Target, a DUF3574 domain-containing protein from Acetobacteraceae: MRLAALLLAGLAAGCAGLEPTCPAGTQRATVAEAYFGRDVRGRAPVTDAEWQTFLDDTVTPAFPDGLTTVDGAGQWRGPDARILREASKVVTLVLPGASAEQARARVRPLEQVWTSRFQQDSVLTVYRSACVGF

Starting binder, a 122-residue nanobody (VHH): QVQLQESGGGLVQAGGSLRLSCAAAGRTVSDYYMGWFRQAPGKEREFVGTMIRRSGDTYYADSVKGRFIISRDNAKNTVYLQMNSLKPEDTAVYYCAAAPGLFTSASEYDYWGQGTQVTVSS

The predicted pose of the binder on its target:
């Protein structure tokens, strides 16, 4: 009974790591989406020119194979039930063959440069697994 | 092509400070993402920190953040590593390196100095 339970638990643990094989002509990748909030305490929000400078001197140099950006609009309920809004820039980064840990190591410099340059606390970055094709 | 030469290494007691210099020739340091790496005996080369070309913004490995400061003097074509609050674990050969991009992996750096030894005694 206990030996059979251990074998079943081992099989379940093995199965928990299974992801569907990527279709032919594609490969496993980590996709990182980083959300750069534009509000800056005590001054005007990050301008488009400042954003472009950050892309050119920080993001593209870390990810020379490419990136995609879109404009974002964040919203949440703050204290006193007020709705707070913040414009953002969202960067999508595709890292073929990288684990989430490897992807985070490559994204951390972007986050730290952003927060230091624009006096912010943090950057939200989301990591997910995907199959990608070129 | 850029040629890099480190200097300023030596023996220092724990808690002490040391400033390393990386003099460049051939190209200007502000044209590169300048990095510092270190290698302790029997270990792989470890990222210490990097400076973004032109802007001079910096990024550091967690093990040195808050203790080490990278700076640049464009007139002298030199990058510095100010090392404060040194620990015996900081004992290593320190290398400066130049890359075309913002990287933390040694394999992405194209140009290297010869290294300078830093020894931190307990």
């Amino acid at each position: 009974m206990r030996l059979a339970a251990l074998l079943l638990a081992g099989l379940a643990a093995g199965c928990a790591g299974l992801e569907p094989t990527c279709p032919a002509g594609t490969q496993r990748a980590t996709v990182a989406e980083a959300y750069f909030g534009r509000d800056v305490r005590g001054r005007a929000p990050v301008t488009d020119a400042e954003w472009q400078t950050f892309l050119d001197d920080t993001v593209t140099p870390a990810f020379p194979d490419g990136l995609t950006t879109v404009d974002g609009a964040g919203q949440w309920r703050g204290p006193d039930a007020r709705i707070l809004r913040e414009a953002s820039k969202v960067v999508t980064l595709v890292l073929p063959g990288a684990s989430a840990e490897q992807a985070r190591a490559r994204v951390r410099p972007l986050e730290q440069v952003w927060t230091s340059r624009f006096q912010q606390d943090s950057v939200l970055t989301v990591y997910r697994s995907a199959c990608v094709g070129f | 092509q850029v040629q890099l030469q480190e200097s300023g290494g030596g023996l220092v007691q724990a808690g002490g400070s040391l400033r390393l210099s990386c003099a460049a020739a051939g190209r200007t340091v502000s044209d590169y993402y300048m990095g510092w790496f270190r290698q302790a005996p029997g270990k792989e080369r470890e990222f210490v920190g990097t400076m973004i070309r032109r802007s001079g913004d910096t990024y550091y490995a967690d093990s040195v953040k808050g203790r080490f400061i990278i700076s640049r003097d464009n007139a002298k074509n030199t990058v510095y590593l100010q090392m404060n609050s040194l620990k015996p674990e900081d004992t290593a050969v320190y290398y400066c390196a130049a890359a075309p991009g913002l990287f933390t992996s040694a394999s992405e750096y194209d140009y290297w100095g010869q290294g300078t030894q830093v020894t931190v005694s307990s």

Residues are numbered sequentially along each chain, not by an antibody scheme. The site is helical and draws on two stretches of the target, Asp56 to Ala62 and Ala105 to Arg117. All structures are computer models, and every effect on binding is predicted from them rather than measured.

At the start, binder Tyr33 (CDR1) and Ile52 (CDR2) meet the first stretch, and Ile52 also reaches target Val113. Binder Leu102 (CDR3) spans both stretches, while Tyr59 (CDR2) lies against the second. Binder Asp57 and framework Asp62 form salt bridges with target Arg117 and Arg108, respectively. Each step is compared with the reference, the best design up to that point.

## Step 1

The pair p.Pro100Lys + p.Ser105Glu is predicted to leave affinity essentially as it is. Neither CDR3 position holds a steady contact with the target before or after, so the new charges have no evident partner there. The starting design remains the reference.

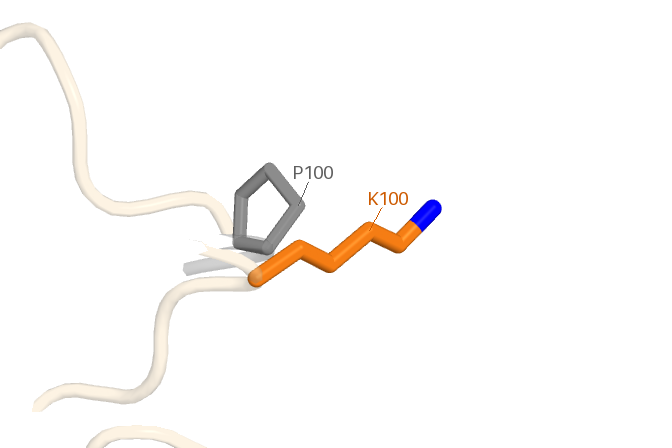
Binder p.Pro100Lys, with no target residue near enough to draw; close-ups show old side chains in gray, new ones in orange and target residues in blue. In every panel, a dashed line is a polar contact in that particular model; the description keeps to bonds found in a majority of the models.

## Step 2

With p.Ser55Lys + p.Tyr59Trp, the binder ends up with far weaker predicted binding. In the reference, binder Ser55 grazes target Asp57 and Arg117, and Tyr59 rests against target Arg108, Pro109 and Gln112. The variant cannot be placed reliably. Lysine may be repelled by Arg117, or tryptophan may be too bulky, but the effects cannot be separated. Both are discarded.

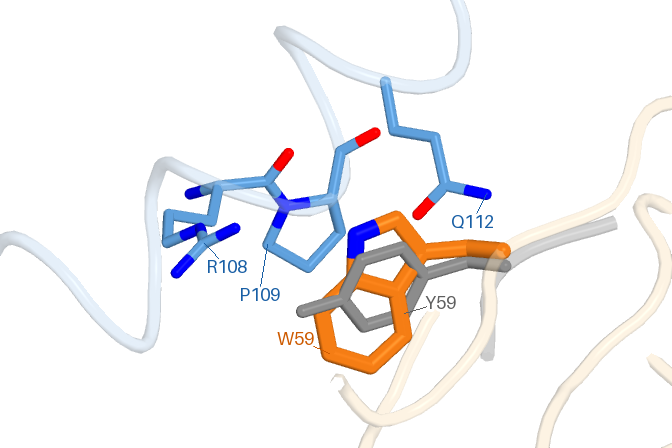
Binder p.Tyr59Trp with target Arg108, Pro109 and Gln112.

## Step 3

If p.Phe103Leu is introduced, the prediction is a large impairment. Binder Phe103, in CDR3, only brushes target Pro61 and Ala62, yet the leucine variant has no dependable docked position. Such light contact does not explain the loss. Phenylalanine stays.

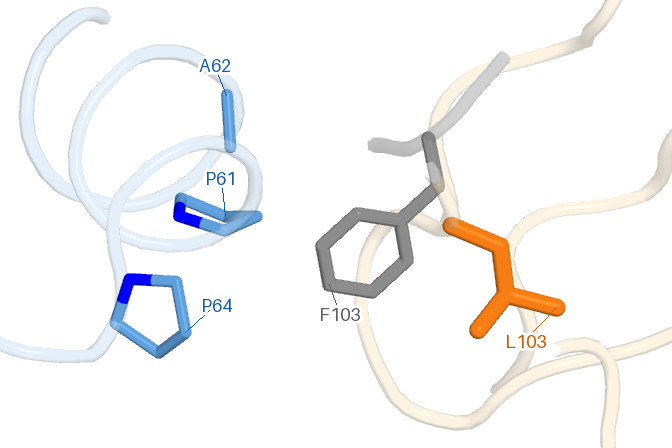
Binder p.Phe103Leu laid onto the earlier design's pose, with target Pro61, Ala62 and Pro64.

## Step 4

The mutation p.Ile52His greatly weakens predicted affinity. Binder Ile52 sits against target Asp57, Thr58 and Val113, and with histidine the modelled complex becomes uncertain. A flat, polar ring is probably a poor substitute for a branched hydrocarbon beside the threonine and valine methyl groups. Isoleucine is retained.

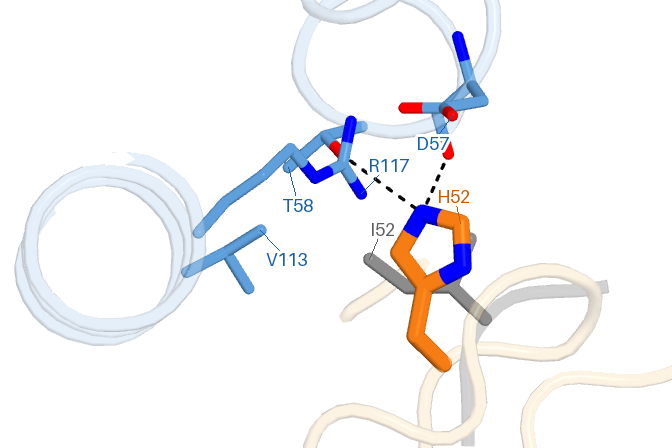
Binder p.Ile52His with target Asp57, Thr58, Val113 and Arg117.

## Step 5

As for p.Leu102Ala, the binder is expected to bind far worse. Binder Leu102 nestles among target Thr58, Pro61, Ala62 and Pro109, and makes a backbone-to-backbone hydrogen bond with Pro61. No trustworthy arrangement emerges with alanine, whose methyl group is presumably too short to fill this largely nonpolar space. The reference is unchanged.

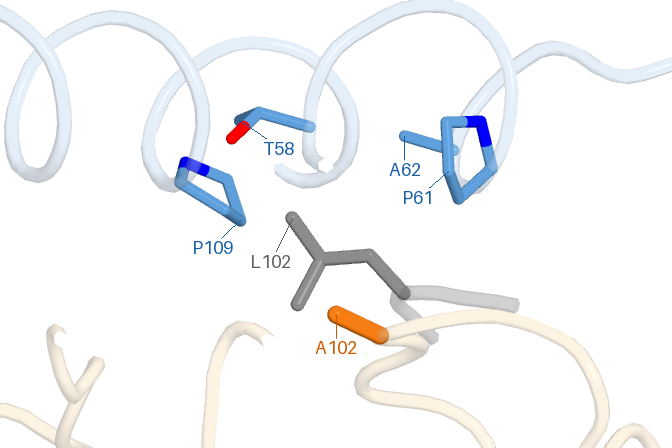
Binder p.Leu102Ala laid onto the earlier design's pose, with target Thr58, Pro61, Ala62 and Pro109.

## Step 6

When p.Ser55Ala is introduced, the predicted result is an improvement. This CDR2 position skims target Asp57 and Arg117 with either side chain, so the contacts do not account for the gain. Alanine may simply sit well at the rim of the interface or suit the loop's shape. The variant becomes the reference.

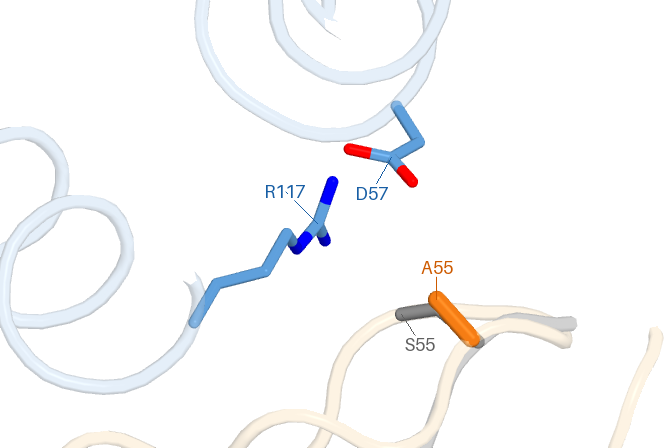
Binder p.Ser55Ala with target Asp57 and Arg117.

## Step 7

The mutation p.Tyr33Met sharply lowers predicted affinity. Binder Tyr33 hydrogen-bonds to the backbone of target Asp57 and lies against that residue and Pro61. Methionine, lacking both ring and hydroxyl, keeps only the Pro61 contact. Binder Ile52 also loses target Asp57, and binder Leu102 loses target Thr58 and its hydrogen bond with Pro61. Tyrosine therefore appears to help seat the neighboring loops, and it is kept.

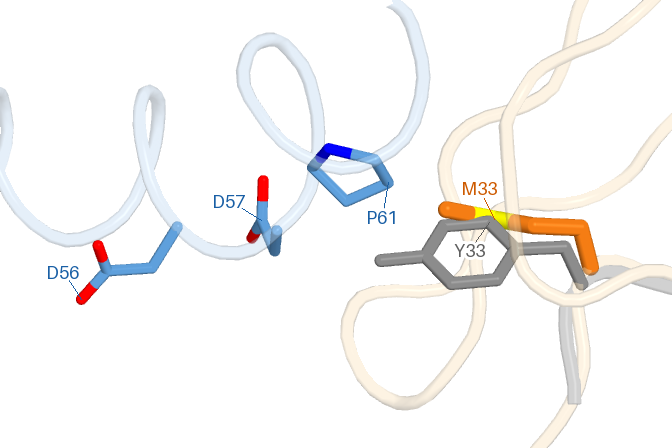
Binder p.Tyr33Met with target Asp56, Asp57 and Pro61.

## Step 8

With p.Arg53Val + p.Pro100Lys, the binder ends up binding better in the model. Position 53, in CDR2, makes no steady target contact with either residue, and Lys100 only grazes target Pro61.

The main changes lie elsewhere. Binder Leu102 gains target Leu110 and gives up Thr58, while binder Phe103 now packs against target Arg106. Binder Ile52 leaves target Asp57, and the salt bridge from binder Asp62 to target Arg108 disappears. This suggests a small repositioning of CDR3 toward the second stretch, though neither mutation can be credited alone. Both enter the new reference.

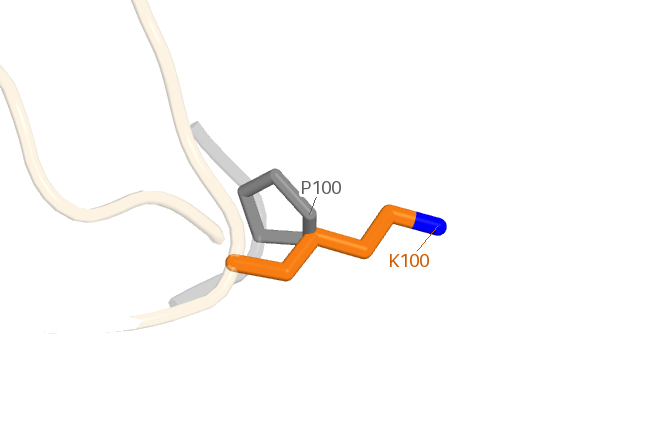
Binder p.Pro100Lys, with no target residue close enough to be drawn.

## Step 9

If p.Tyr59Met + p.Leu102Phe is introduced, a large impairment is predicted. Binder Met59 keeps target Pro109 and Gln112 but loses Arg108. Binder Phe102 keeps target Pro109 and trades Leu110 for Val113, and binder Thr104 newly meets Pro109. The missing tyrosine ring, the bulkier residue at 102, or both could be responsible. Neither mutation is kept.

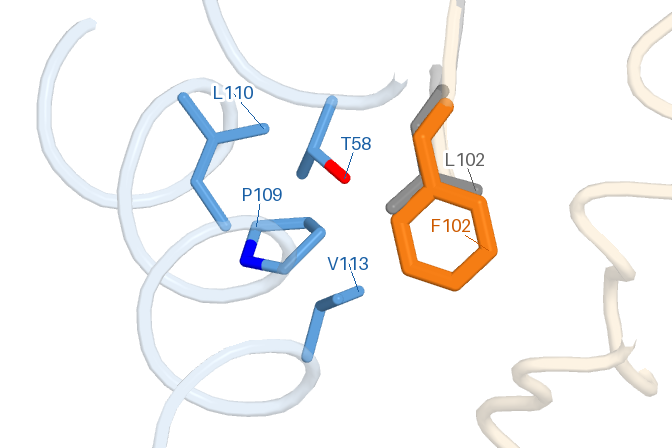
Binder p.Leu102Phe with target Thr58, Pro109, Leu110 and Val113.

## Step 10

The mutation p.Gly101Gln is predicted to weaken affinity greatly. Binder Gly101, in CDR3, passes lightly over target Pro61 and Ala62, and the glutamine variant finds no convincing placement. There may be no room for a side chain, or the loop may need backbone angles that glycine adopts most easily. Glycine stays.

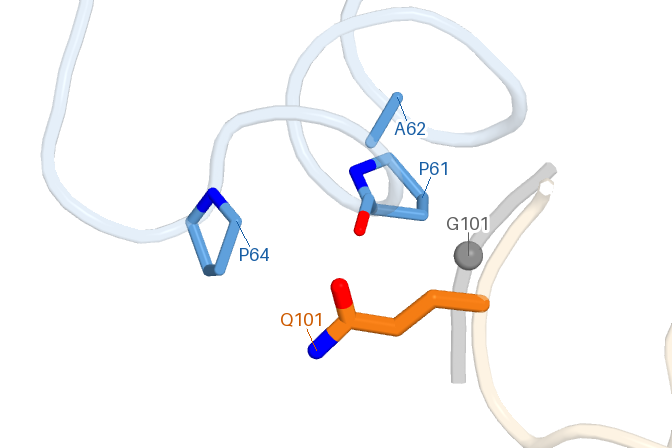
Binder p.Gly101Gln with target Pro61, Ala62 and Pro64.

## Step 11

As for p.Ala55Thr + p.Phe103Leu, the binder is expected to bind about as well as before. Binder Thr55 brushes target Asp57 and Arg117, as alanine does. Binder Leu103 holds target Ala62 but loses Arg106, and binder Leu102 loses target Leu110. The contrast with step 3 suggests that tolerance of Leu103 depends on the surrounding sequence, which now differs at positions 53, 55 and 100. The reference stands.

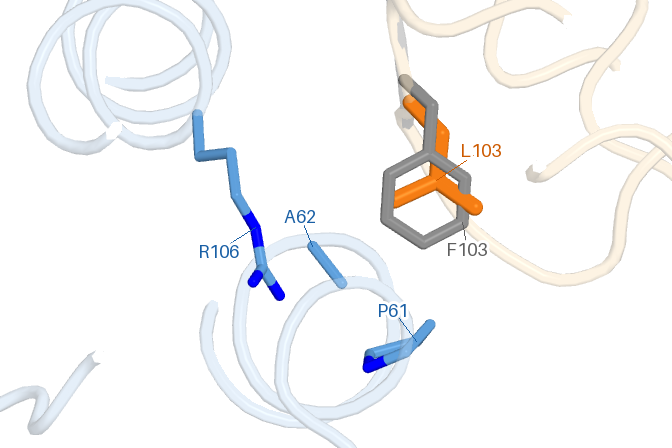
Binder p.Phe103Leu with target Pro61, Ala62 and Arg106.

## Step 12

When p.Leu102Met is introduced, no appreciable change is predicted. Binder Met102 stays on target Pro109 and reaches Val113 in place of Leu110. Flexible, nonpolar and close to leucine in volume, it plausibly fills the same space. Phe102 makes the same exchange in step 9, so that exchange alone is unlikely to explain the loss there. Leucine is retained.

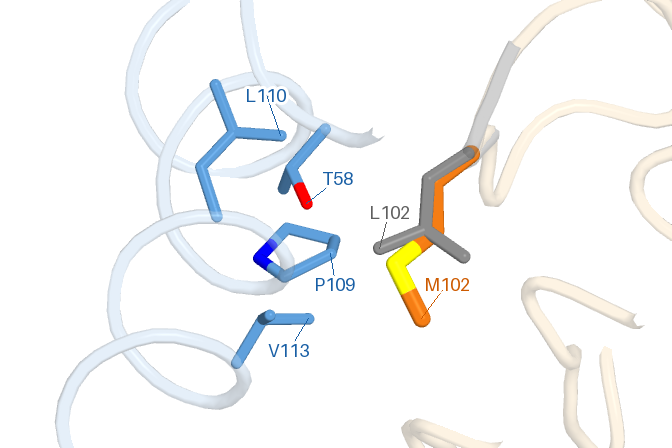
Binder p.Leu102Met with target Thr58, Pro109, Leu110 and Val113.

## Step 13

The mutation p.Lys100Glu leaves predicted affinity much as it is. Either binder side chain makes only glancing contact with target Pro61. Since reversing the charge matters so little, the gain in step 8 probably does not come from lysine's positive charge. The reference keeps Lys100.

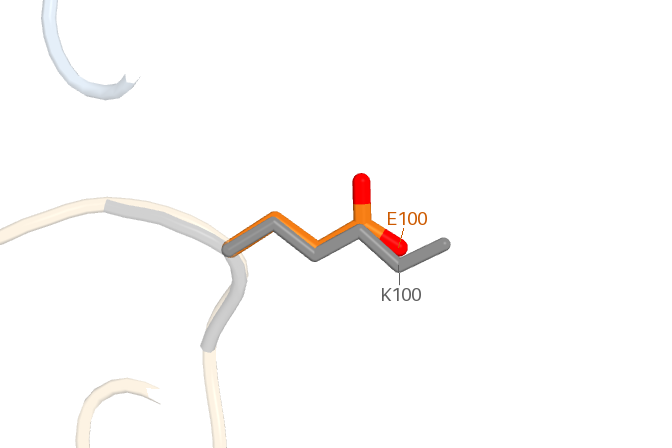
Binder p.Lys100Glu, with no target residue within drawing range.

## Step 14

With p.Gly101Asp, the binder ends up far worse in predicted binding. Glycine's light touch on target Pro61 and Ala62 gives way to a complex that cannot be modelled with confidence. Glutamine and aspartate differ in length and charge yet fare alike, which points to a need for glycine's small size or backbone freedom. The mutation is dropped.

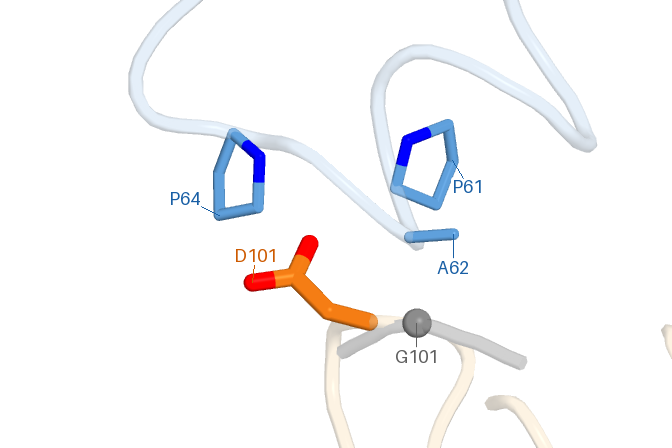
Binder p.Gly101Asp with target Pro61, Ala62 and Pro64.

## Step 15

If p.Asp57Gly + p.Leu102Ile is introduced, the prediction is impaired binding. Glycine at binder position 57 forfeits both the salt bridge with target Arg117 and the packing against Val113. Binder Ile102, which branches nearer the backbone than leucine, keeps target Pro109 but loses Leu110. Either loss could contribute, and neither mutation is carried forward.

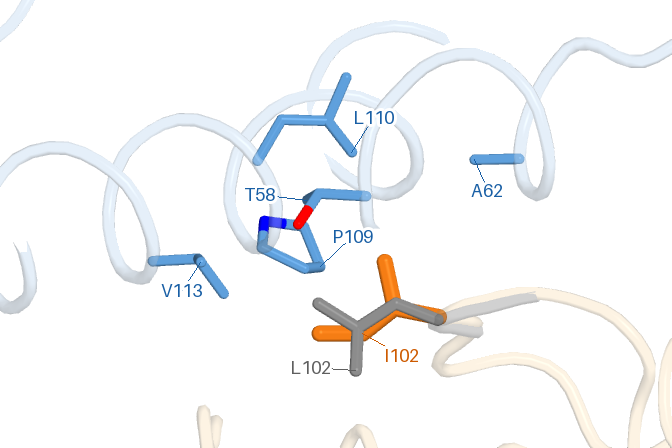
Binder p.Leu102Ile with target Thr58, Ala62, Pro109, Leu110 and Val113.

## Final design and requirements of the site

The best design is the reference from step 8, carrying p.Arg53Val + p.Ser55Ala + p.Pro100Lys. It is predicted to bind far better than the starting nanobody, and its interface is modelled with confidence.

Final sequence: QVQLQESGGGLVQAGGSLRLSCAAAGRTVSDYYMGWFRQAPGKEREFVGTMIVRAGDTYYADSVKGRFIISRDNAKNTVYLQMNSLKPEDTAVYYCAAAKGLFTSASEYDYWGQGTQVTVSS

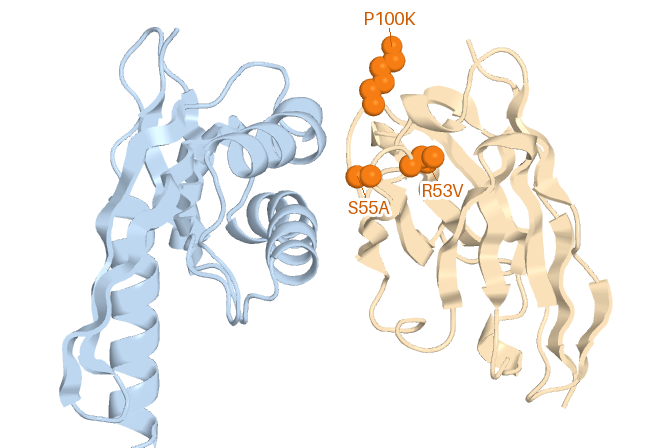
The whole final complex, with the target in pale blue, the binder in pale orange and side chains that differ from the start as orange spheres.

The predictions favor a largely nonpolar center with acidic residues facing the target's arginines. Binder Tyr33 supplies a ring for target Pro61 and a hydrogen bond to the backbone of target Asp57. Binder Ile52 provides aliphatic packing against target Thr58 and Val113. Binder position 102 suits a medium-sized nonpolar side chain, leucine or methionine, against target Pro109, with glycine preceding it at 101.

Around this center, binder Tyr59 covers target Arg108, Pro109 and Gln112, and binder Phe103 covers target Ala62 and Arg106. Binder Asp57 pairs with target Arg117, and binder Glu108, in CDR3, pairs with target Arg106. The case for Tyr59 and Asp57 rests on their contacts and on paired mutations, and Glu108 is untested. The gains come from outside the main contacts, through alanine at binder position 55 and Val53 together with Lys100, although position 100 accepts either charge.

The predictions argue against methionine at binder position 33, histidine at 52, alanine at 102 and added side chains at 101. They also counsel caution with leucine at 103, which is tolerated in only one of the two settings tried.